User: How can a binder grip a mostly helical surface where greasy leucines and a tryptophan lie among charged and polar side chains? Covering the first kind excludes water, but burying the second calls for hydrogen-bond partners. The target is a proteic killer suppression protein from Cytophagales, and the binder is a nanobody.

Target sequence: MIVSIRHSELKSLFEKGTARGLSRELKDSLLLWLSVIHAAKEPRDLSIAQVSVLEESSDSYRLTVHGVGTFSFRFVKGEIQELNYRQDQK

Starting nanobody: ELQLVESGGGLVQAGGSLTVSCAASGRTISNDVMGWSRQAPGKERELVAVISSGGRAVYADTVKGRFTISRDNAKNTLYLQMNSLKPEDTAMYYCAAISPGNYGGIYWGQGTQVTVSG

The predicted pose of the binder on its target:
Amino acid sequence: MIVSIRHSELKSLFEKGTARGLSRELKDSLLLWLSVIHAAKEPRDLSIAQVSVLEESSDSYRLTVHGVGTFSFRFVKGEIQELNYRQDQK
Amino acid sequence: ELQLVESGGGLVQAGGSLTVSCAASGRTISNDVMGWSRQAPGKERELVAVISSGGRAVYADTVKGRFTISRDNAKNTLYLQMNSLKPEDTAMYYCAAISPGNYGGIYWGQGTQVTVSG
Repeated sequence: MIVSIRHSELKSLFEKGTARGLSRELKDSLLLWLSVIHAAKEPRDLSIAQVSVLEESSDSYRLTVHGVGTFSFRFVKGEIQELNYRQDQK
Repeated sequence: ELQLVESGGGLVQAGGSLTVSCAASGRTISNDVMGWSRQAPGKERELVAVISSGGRAVYADTVKGRFTISRDNAKNTLYLQMNSLKPEDTAMYYCAAISPGNYGGIYWGQGTQVTVSG
């Protein structure tokens, strides 16, 4: 369950369902992945096709979604903390 | 208040097909992200498929290519078409509505049992 978000546009999407300055396709993708992440009880719940989940340390994770970007967060006792996002770039 | 009711579960032979449905009432689900999860005996619940309000679907690796999630907003109903069923697909299947906004906005149905023999 997501309890805190560091990325401002992602926070607006999660809280209000809208964000300015994002294409419709990216917004739809982000809303989908926010919903998946919010429903997760443990890190393996994020092992859905077209994604890579990497544990960088005991509580820190990086979720790479091809064509969308990379999410980073802490996952502690069912809580997803300090959720951040970086759109794909070279 | 949103209520979700699954139906269409039953006994089916391995290799067979089955469609389960999730009827929503209380409000429209056309703007929600919808999903199916399942829980097999002795295992934890796992996410099977998710579909966005715009119709984009994502699947667990274990069902990709065999299962299809779809929605019919006119009927306020979510579907899961399951093909090439295996005994490992035996589980209680739960519908979920996932709304962006306030933390914890997830609604669940009561589940429908799918049993695959053979």

Model: That takes a match in both shape and chemistry. All structures and binding changes here come from computed interfaces rather than measurements. Numbering is sequential along each chain, not by an antibody scheme. Every replacement is in the binder, and each candidate builds on the best design so far.

User: The starting design has no reliable pose, so its contacts are unknown. What is the expected binding outcome of p.Ser52Phe and p.Arg56Lys, both in CDR2?

Model: Probably diminished binding. The pair adds an aromatic ring and keeps a positive charge, but no dependable pose emerges to explain the loss.

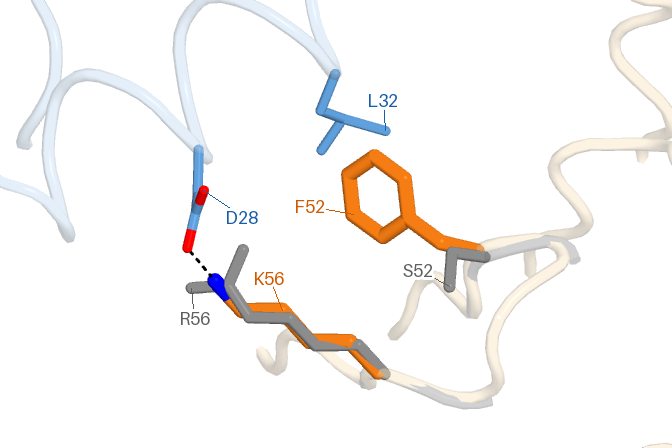
Overlay of p.Ser52Phe and p.Arg56Lys near target Asp28 and Leu32, with old side chains gray, new ones orange and target residues blue. The close-ups each come from a single predicted structure, whose polar contacts are dashed; a bond that most other predictions lack is treated as absent in the text.

User: Does combining p.Val33Ile in CDR1 with p.Ser52Phe and p.Arg56Gln make the modelled association less stable?

Model: Yes, it is predicted to be less stable. Two side chains grow and a charge disappears, but the docking remains too uncertain to say which matters.

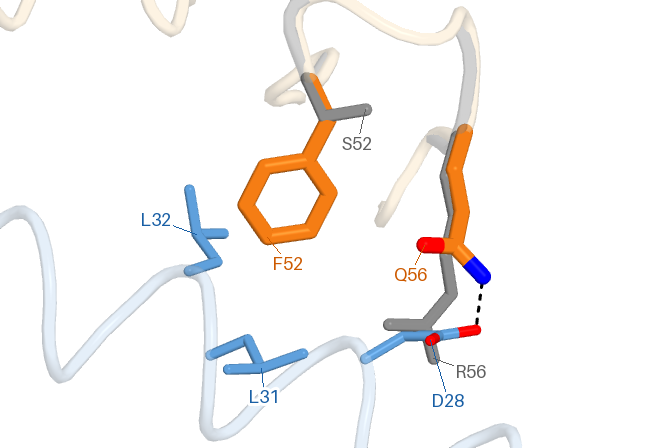
Overlay of p.Arg56Gln and p.Ser52Phe near target Asp28, Leu31 and Leu32.

User: Do p.Val33Met, p.Tyr59His and p.Ile98Ala, one in each CDR, leave predicted affinity intact?

Model: No, predicted affinity drops. Methionine adds flexibility, while histidine and alanine give up hydrophobic surface. Without a trustworthy pose, the cause stays open.

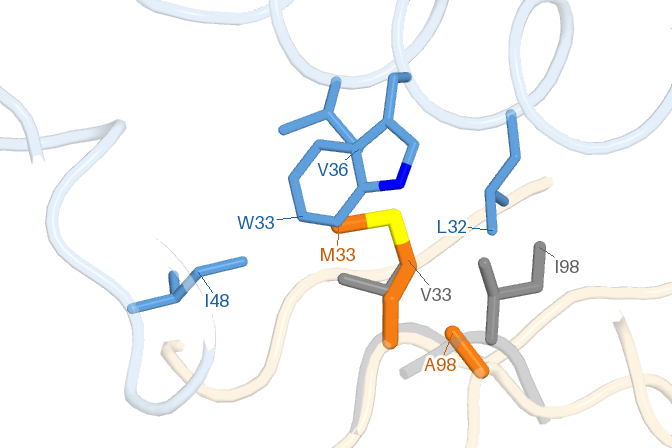
Overlay of p.Val33Met and p.Ile98Ala near target Leu32, Trp33, Val36 and Ile48.

User: Can you tell me whether p.Arg56Val, with p.Ile98Asn and p.Gly101Ile in CDR3, damages the interface?

Model: Yes, binding likely suffers. Branched hydrocarbons replace a charge and a flexible glycine, and position 98 turns polar, but there are no reliable contacts to interpret.

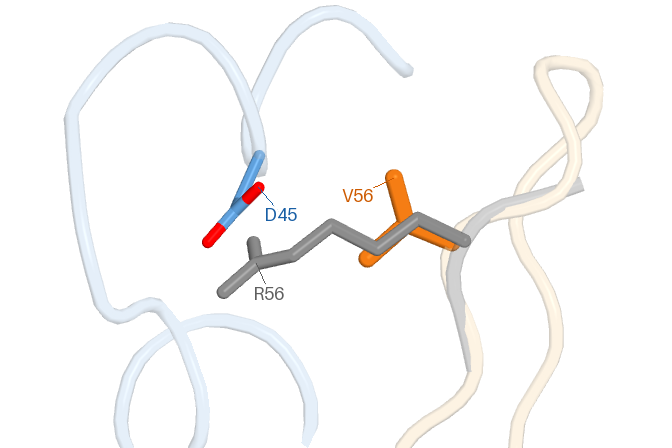
Overlay of p.Arg56Val near target Asp45.

User: Classify the candidate with p.Val33Leu, p.Ser52Met and the CDR3 replacement p.Gly104Asn as affinity-enhancing, affinity-reducing or neutral in the model.

Model: Affinity-reducing, by prediction. All three residues grow, and the binder still finds no clear placement that would explain the result. The starting sequence remains the best design so far.

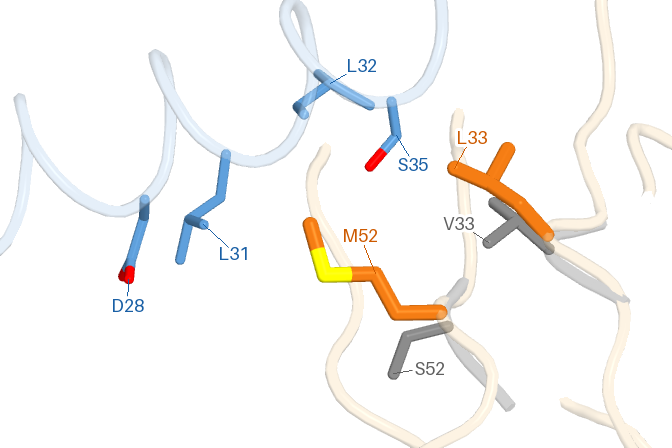
Overlay of p.Val33Leu and p.Ser52Met near target Asp28, Leu31, Leu32 and Ser35.

User: Could p.Arg56Ile, with p.Ile106Thr in CDR3, give a tighter hold?

Model: Yes, a far tighter predicted hold, now with a credible pose. Ile56 rests against target Asp28 and Ser29, while Thr106 only grazes target Ala39. Isoleucine may fit against this helix better than long, flexible arginine. Neither replacement is isolated, though, and valine at 56 was part of a losing candidate, so hydrophobicity there is no guarantee. Both replacements carry forward.

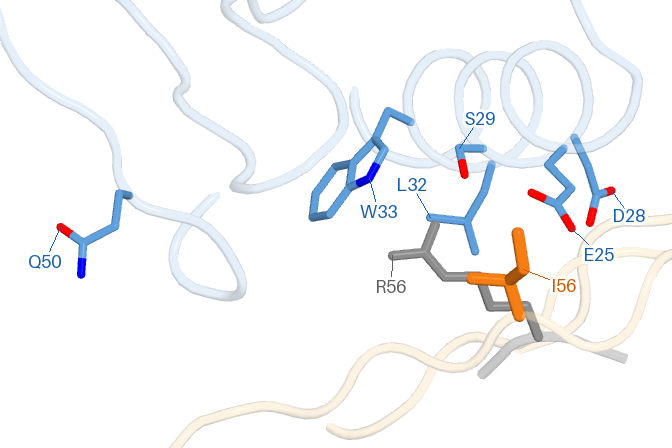
Close-up of p.Arg56Ile with target residues including Asp28, Ser29 and Leu32.

User: In that design, Ser53 in CDR2 hydrogen-bonds to target Asp28, Ile56 lies against target Asp28 and Ser29, and Tyr103 in CDR3 brushes target Glu15. What outcome is expected from p.Ser53Pro, p.Ile56Met and p.Tyr103Arg?

Model: Probably much diminished binding. In a different pose, Pro53 has no lasting contact, Met56 meets target Asp28 and Leu32, and Arg103 skims target Lys41. Proline cannot donate a hydrogen bond to the carboxylate, which plausibly contributes.

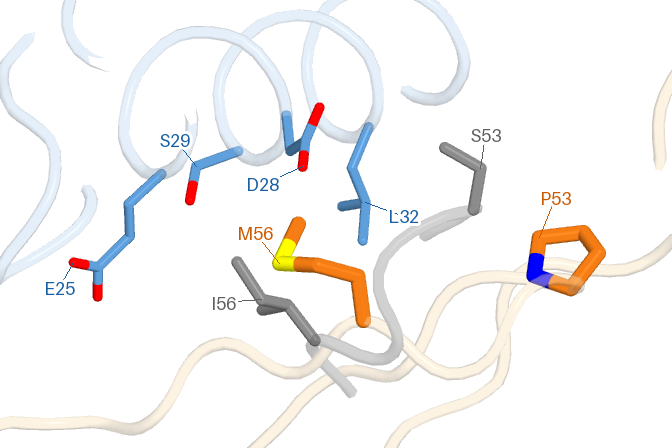
Close-up of p.Ile56Met and p.Ser53Pro with target Glu25, Asp28, Ser29 and Leu32.

User: Ser53 bonds to target Asp28, and Pro100 in CDR3 lightly touches target Leu31 and Ser35. Do p.Ser53Glu and p.Pro100Ser make the modelled association less stable?

Model: Yes, it is predicted to be far less stable. The binder docks differently, with Ser100 against target Ala39 and Glu53 lacking a steady partner. Target Asp28 may repel the glutamate, and losing proline may loosen CDR3.

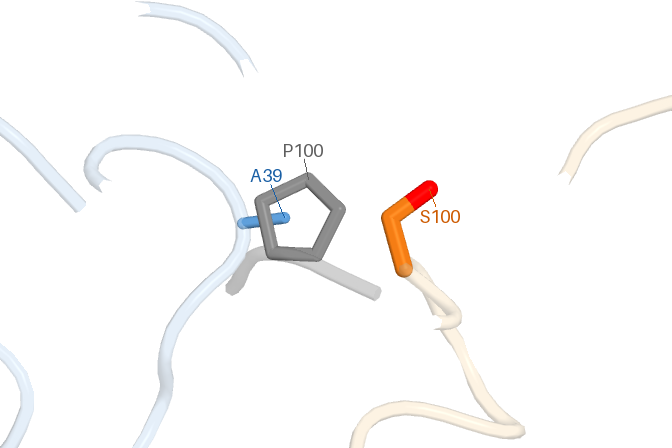
Overlay of p.Pro100Ser near target Ala39.

User: Binder Asp32 in CDR1 has no steady contact, Val33 sits against target Leu32 and Ser35, and Gly101 grazes target Phe14 and His38. Do p.Asp32Asn, p.Val33Thr and p.Gly101Tyr leave predicted affinity intact?

Model: Predicted affinity actually increases. Thr33 keeps valine's packing and adds a hydrogen bond to target Ser35. Tyr101 lies against target Gly17 and Leu31, and binder Asn102 gains packing with target Phe14, while Asn32 remains unengaged. A hydroxyl on a valine-shaped side chain and a broad new ring could both help, but their shares cannot be separated. All three replacements join the best design so far.

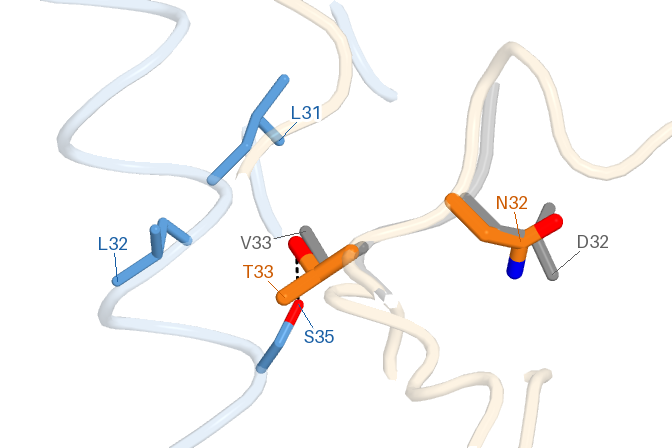
Close-up of p.Val33Thr and p.Asp32Asn with target Leu31, Leu32 and Ser35.

User: Gly55 in CDR2 brushes target Asp28, Ser99 in CDR3 skims target Ser35 and His38, and Pro100 now nestles against target Leu31 and Ser35. Would p.Gly55Tyr, p.Ser99Leu and p.Pro100Asn damage the interface?

Model: Yes, binding likely suffers badly. Tyr55 finds no steady partner, Leu99 just reaches target His38, and Asn100 hydrogen-bonds to the backbone of target Leu31. Despite gains elsewhere, binder Ile56, Tyr101 and Asn102 lose their packing with target Ser29, Leu31 and Phe14, respectively. Proline's rigidity may be what positions its neighbours.

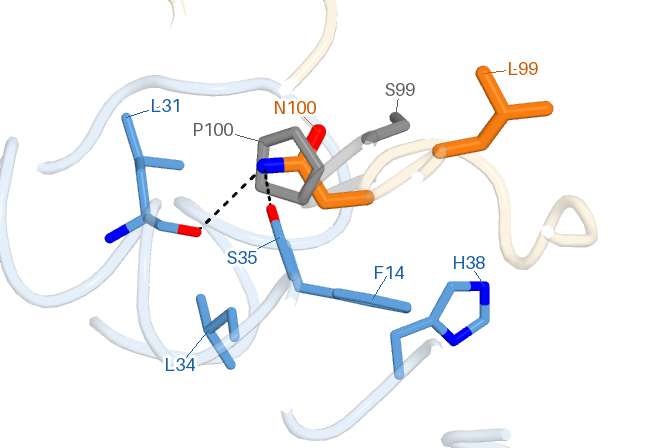
Close-up of p.Pro100Asn and p.Ser99Leu with target Phe14, Leu31, Ser35 and His38.

User: Ser52 hydrogen-bonds to target Asp28 and contacts target Leu32, while Tyr101 covers target Gly17 and Leu31. How would you classify p.Ser52Met with p.Tyr101Gln?

Model: Strongly affinity-reducing in the model, with no reliable pose left. Methionine lacks serine's hydroxyl and glutamine lacks tyrosine's ring, so both a polar anchor and a packing surface may be lost.

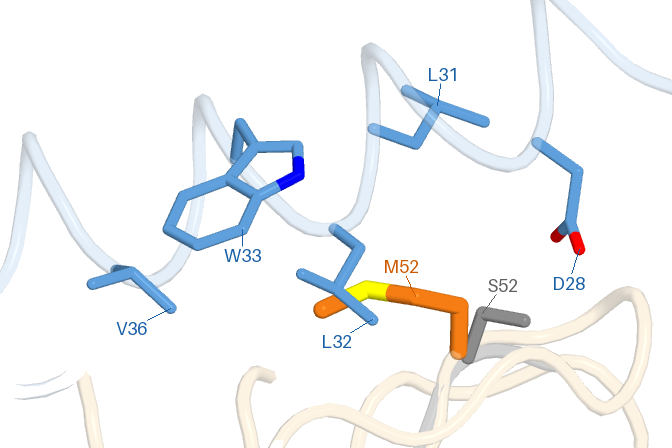
Overlay of p.Ser52Met near target Asp28, Leu32 and Trp33.

User: Thr33 packs against target Leu32 and Ser35, bonding to the latter. Gly55 grazes target Asp28, and Val58 in CDR2 sits on target Leu32, Trp33 and Ile48. Could p.Thr33Leu, p.Gly55Tyr and p.Val58Ile tighten the hold?

Model: No, the predicted hold is far looser, and the placement becomes uncertain. Leucine cannot make threonine's hydrogen bond, and three larger residues may crowd a close fit.

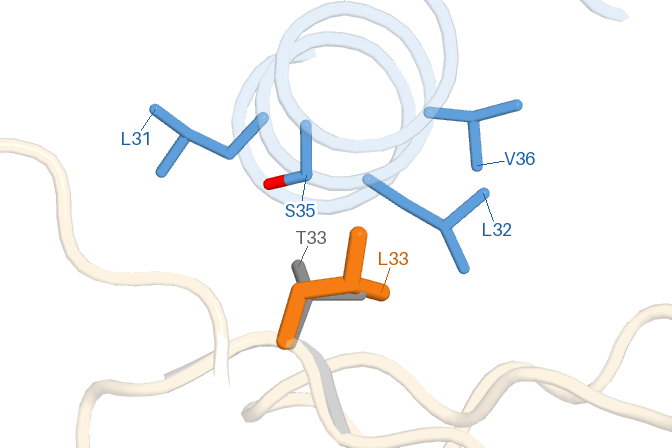
Overlay of p.Thr33Leu near target Leu31, Leu32, Ser35 and Val36.

User: Thr33 has that same packing and bond, while Tyr59 only brushes target Ile48. What is the expected outcome of p.Thr33Ser and p.Tyr59Val?

Model: Probably much weaker binding. Ser33 keeps the bond to target Ser35 but loses the packing. Backbone hydrogen bonds link binder Val59, Tyr101 and Gly104 to target Ala49, Phe14 and His38, respectively. However, Ile98 loses its backbone bond to target Ser35, and Pro100 no longer packs against target Leu31 and Ser35. This suggests threonine's methyl group matters too, though the replacement at 59 could also be responsible.

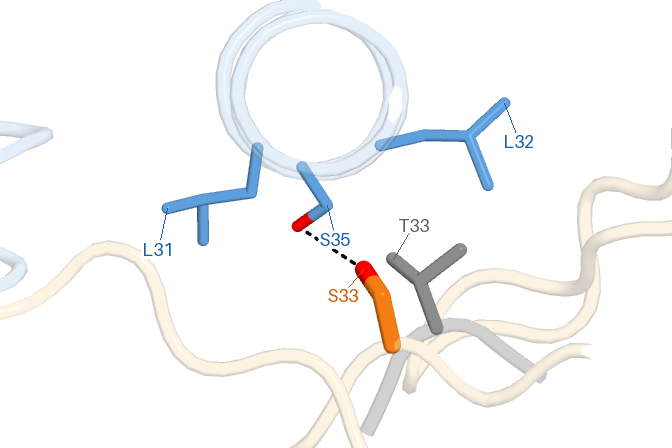
Close-up of p.Thr33Ser with target Leu31, Leu32 and Ser35.

User: Thr33 and Ser52 bond to target Ser35 and Asp28, respectively, and Val58 covers target Leu32, Trp33 and Ile48. Do p.Thr33Leu, p.Ser52Thr and p.Val58Asn destabilize the modelled association?

Model: Yes, it is computed to be far less stable, without a dependable pose. Position 52 keeps a hydroxyl, but 33 loses one, and polar asparagine probably suits the greasy patch under 58 poorly.

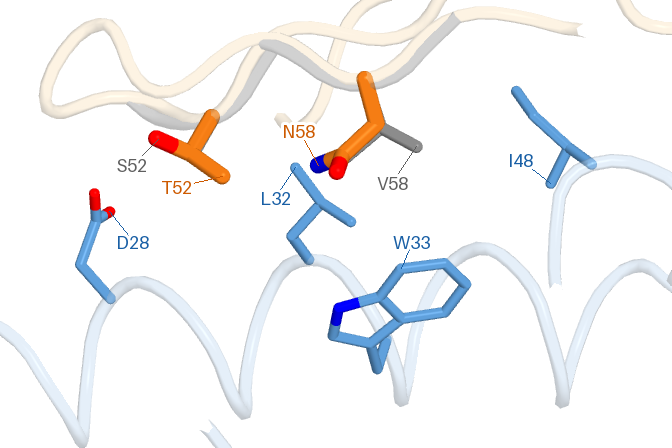
Overlay of p.Val58Asn and p.Ser52Thr near target Asp28, Leu32, Trp33 and Ile48.

User: Thr33 and Ile98 both touch and hydrogen-bond to target Ser35, Ile98 bonding through its backbone, and Gly104 skims target His38. Do p.Thr33Tyr, p.Ile98Val and p.Gly104Asn leave predicted affinity intact?

Model: No, predicted affinity drops sharply, and no convincing pose remains. Tyrosine may be too large for threonine's place against the helix, although the other replacements cloud that reading.

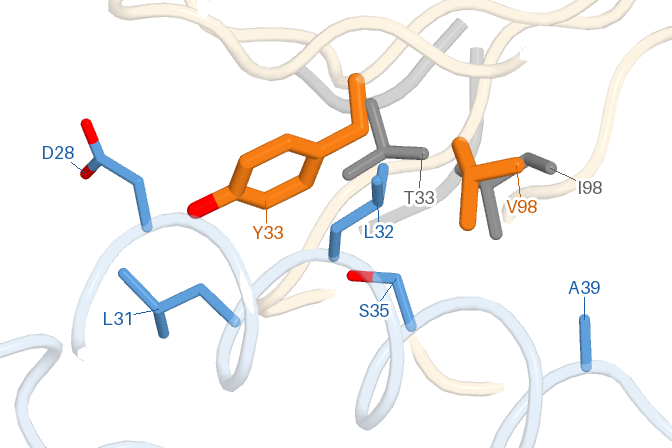
Close-up of p.Thr33Tyr and p.Ile98Val with target Leu31, Leu32, Ser35 and Ala39.

User: Asn102 rests on target Phe14 and Glu15, with a backbone-to-backbone bond to the former. Thr33 engages target Leu32 and Ser35, and Val58 the patch around target Trp33. Can you tell whether p.Thr33Leu, p.Val58Tyr and p.Asn102Phe damage the interface?

Model: Yes, binding likely suffers greatly, and the new contacts cannot be assigned. Leucine again removes the hydroxyl at 33, and two added rings may overfill the interface.

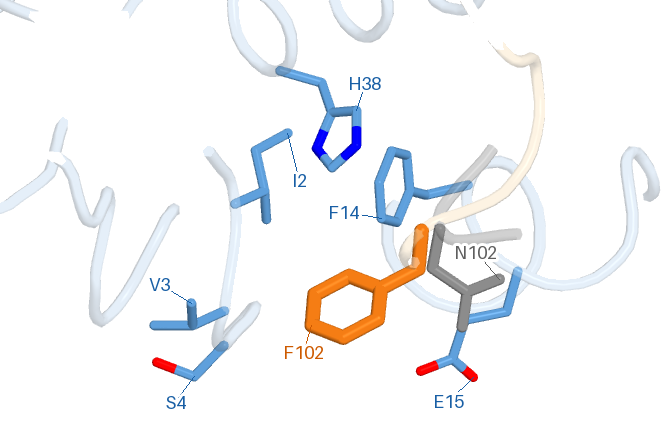
Close-up of p.Asn102Phe with target residues including Ile2, Phe14, Glu15 and His38.

User: Thr33 meets target Leu32 and Ser35, Pro100 meets target Leu31 and Ser35, and Gly104 grazes target His38. Classify the candidate with p.Thr33Val, p.Pro100Glu and p.Gly104Ser.

Model: Strongly affinity-reducing, by prediction. The pose shifts: Val33 moves onto target Val36, Glu100 brushes target Ser35 and Ala39, and Ser104 has no stable contact. Binder Ser52, Ser53 and Gly54 all lose their bonds to target Asp28. Valine at 33 was compatible with a bond from Ser53 earlier, so the CDR3 replacements probably contribute to the shift.

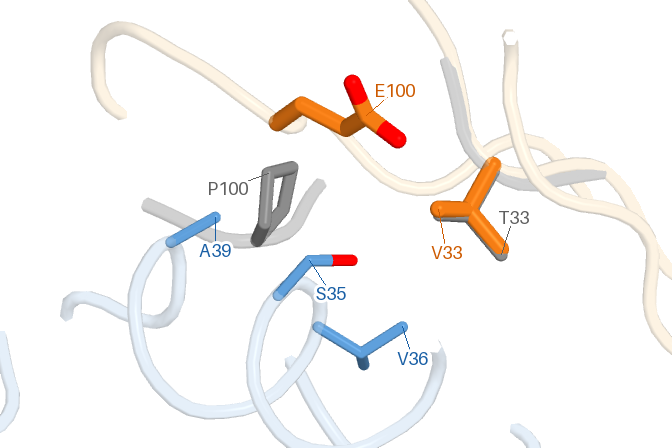
Overlay of p.Thr33Val and p.Pro100Glu near target Ser35, Val36 and Ala39.

User: Thr33 bonds to target Ser35, Ser99 lightly touches target Ser35 and His38, and Tyr101 lies on target Gly17 and Leu31. Could p.Thr33Tyr, p.Ser99Thr and p.Tyr101Thr give a tighter hold?

Model: No, a much looser hold is predicted, with no settled pose. The candidate plausibly adds a ring where space is short and removes one where it supplies packing.

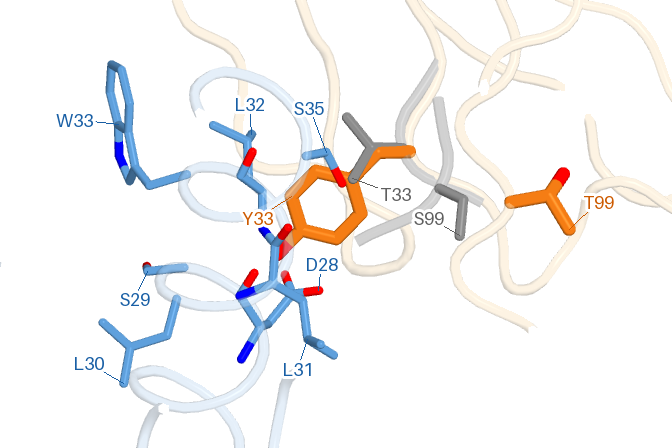
Overlay of p.Thr33Tyr and p.Ser99Thr near target Asp28, Leu31, Leu32 and Ser35.

User: Gly55 just reaches target Asp28, and Pro100 sits against target Leu31 and Ser35. What outcome is expected from p.Gly55Lys and p.Pro100Val?

Model: Probably greatly diminished binding. Lys55 only grazes target Asp28 despite their opposite charges, and Val100 packs against target Phe14 and Ser35. Binder Asp61 gains contact with target Ala49, but framework Leu47 loses its packing with target Val36, and Ile98 and Asn102 lose their backbone bonds to target Ser35 and Phe14, respectively. Hydrophobicity may be no substitute for proline's constraint on the loop, though losing glycine could also matter.

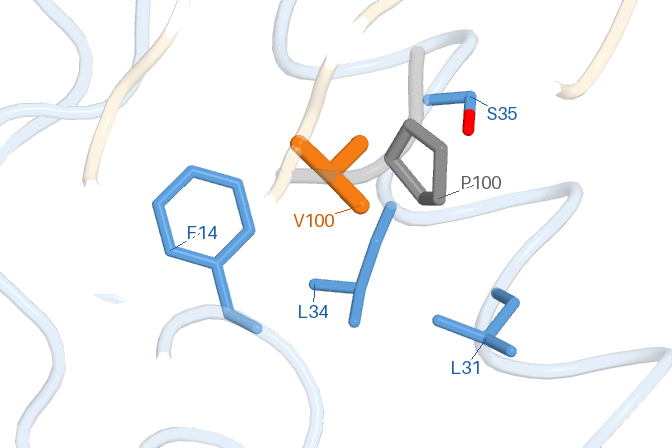
Close-up of p.Pro100Val with target Phe14, Leu31, Leu34 and Ser35.

User: Which design comes out best overall?

Model: The one carrying p.Asp32Asn, p.Val33Thr, p.Arg56Ile, p.Gly101Tyr and p.Ile106Thr. It is predicted to bind far better than the start, through a confidently modelled interface.

Its sequence: ELQLVESGGGLVQAGGSLTVSCAASGRTISNNTMGWSRQAPGKERELVAVISSGGIAVYADTVKGRFTISRDNAKNTLYLQMNSLKPEDTAMYYCAAISPYNYGGTYWGQGTQVTVSG

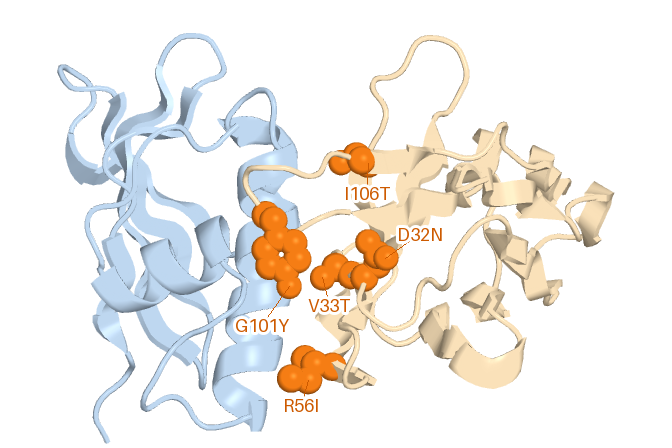
The whole final complex, with the target pale blue, the binder pale orange and side chains that differ from the start as orange spheres.

User: What does this target want from a binder?

Model: The predictions favor small hydrogen-bond donors surrounded by compact hydrophobic packing. Target Asp28 takes bonds from binder Ser52, Ser53 and the Gly54 backbone, with Ile56 packed alongside. Target Ser35 takes bonds from the binder's Ile98 backbone and from Thr33, which offers both a hydroxyl and a packing surface. Aliphatic binder Leu47, Val50 and Val58 cover the patch formed by target Leu32, Trp33, Val36 and Ile48. In CDR3, the predictions favor rigid Pro100 and aromatic Tyr101 against target Leu31, with Asn102 placed for a backbone bond to target Phe14.

They disfavor bulk at binder positions 33 and 52, proline or an acid at 53, large residues at 55, polar or aromatic ones at 58, and giving up Pro100 or Tyr101. Because the replacements always come in groups, each of these preferences is an inference from combinations.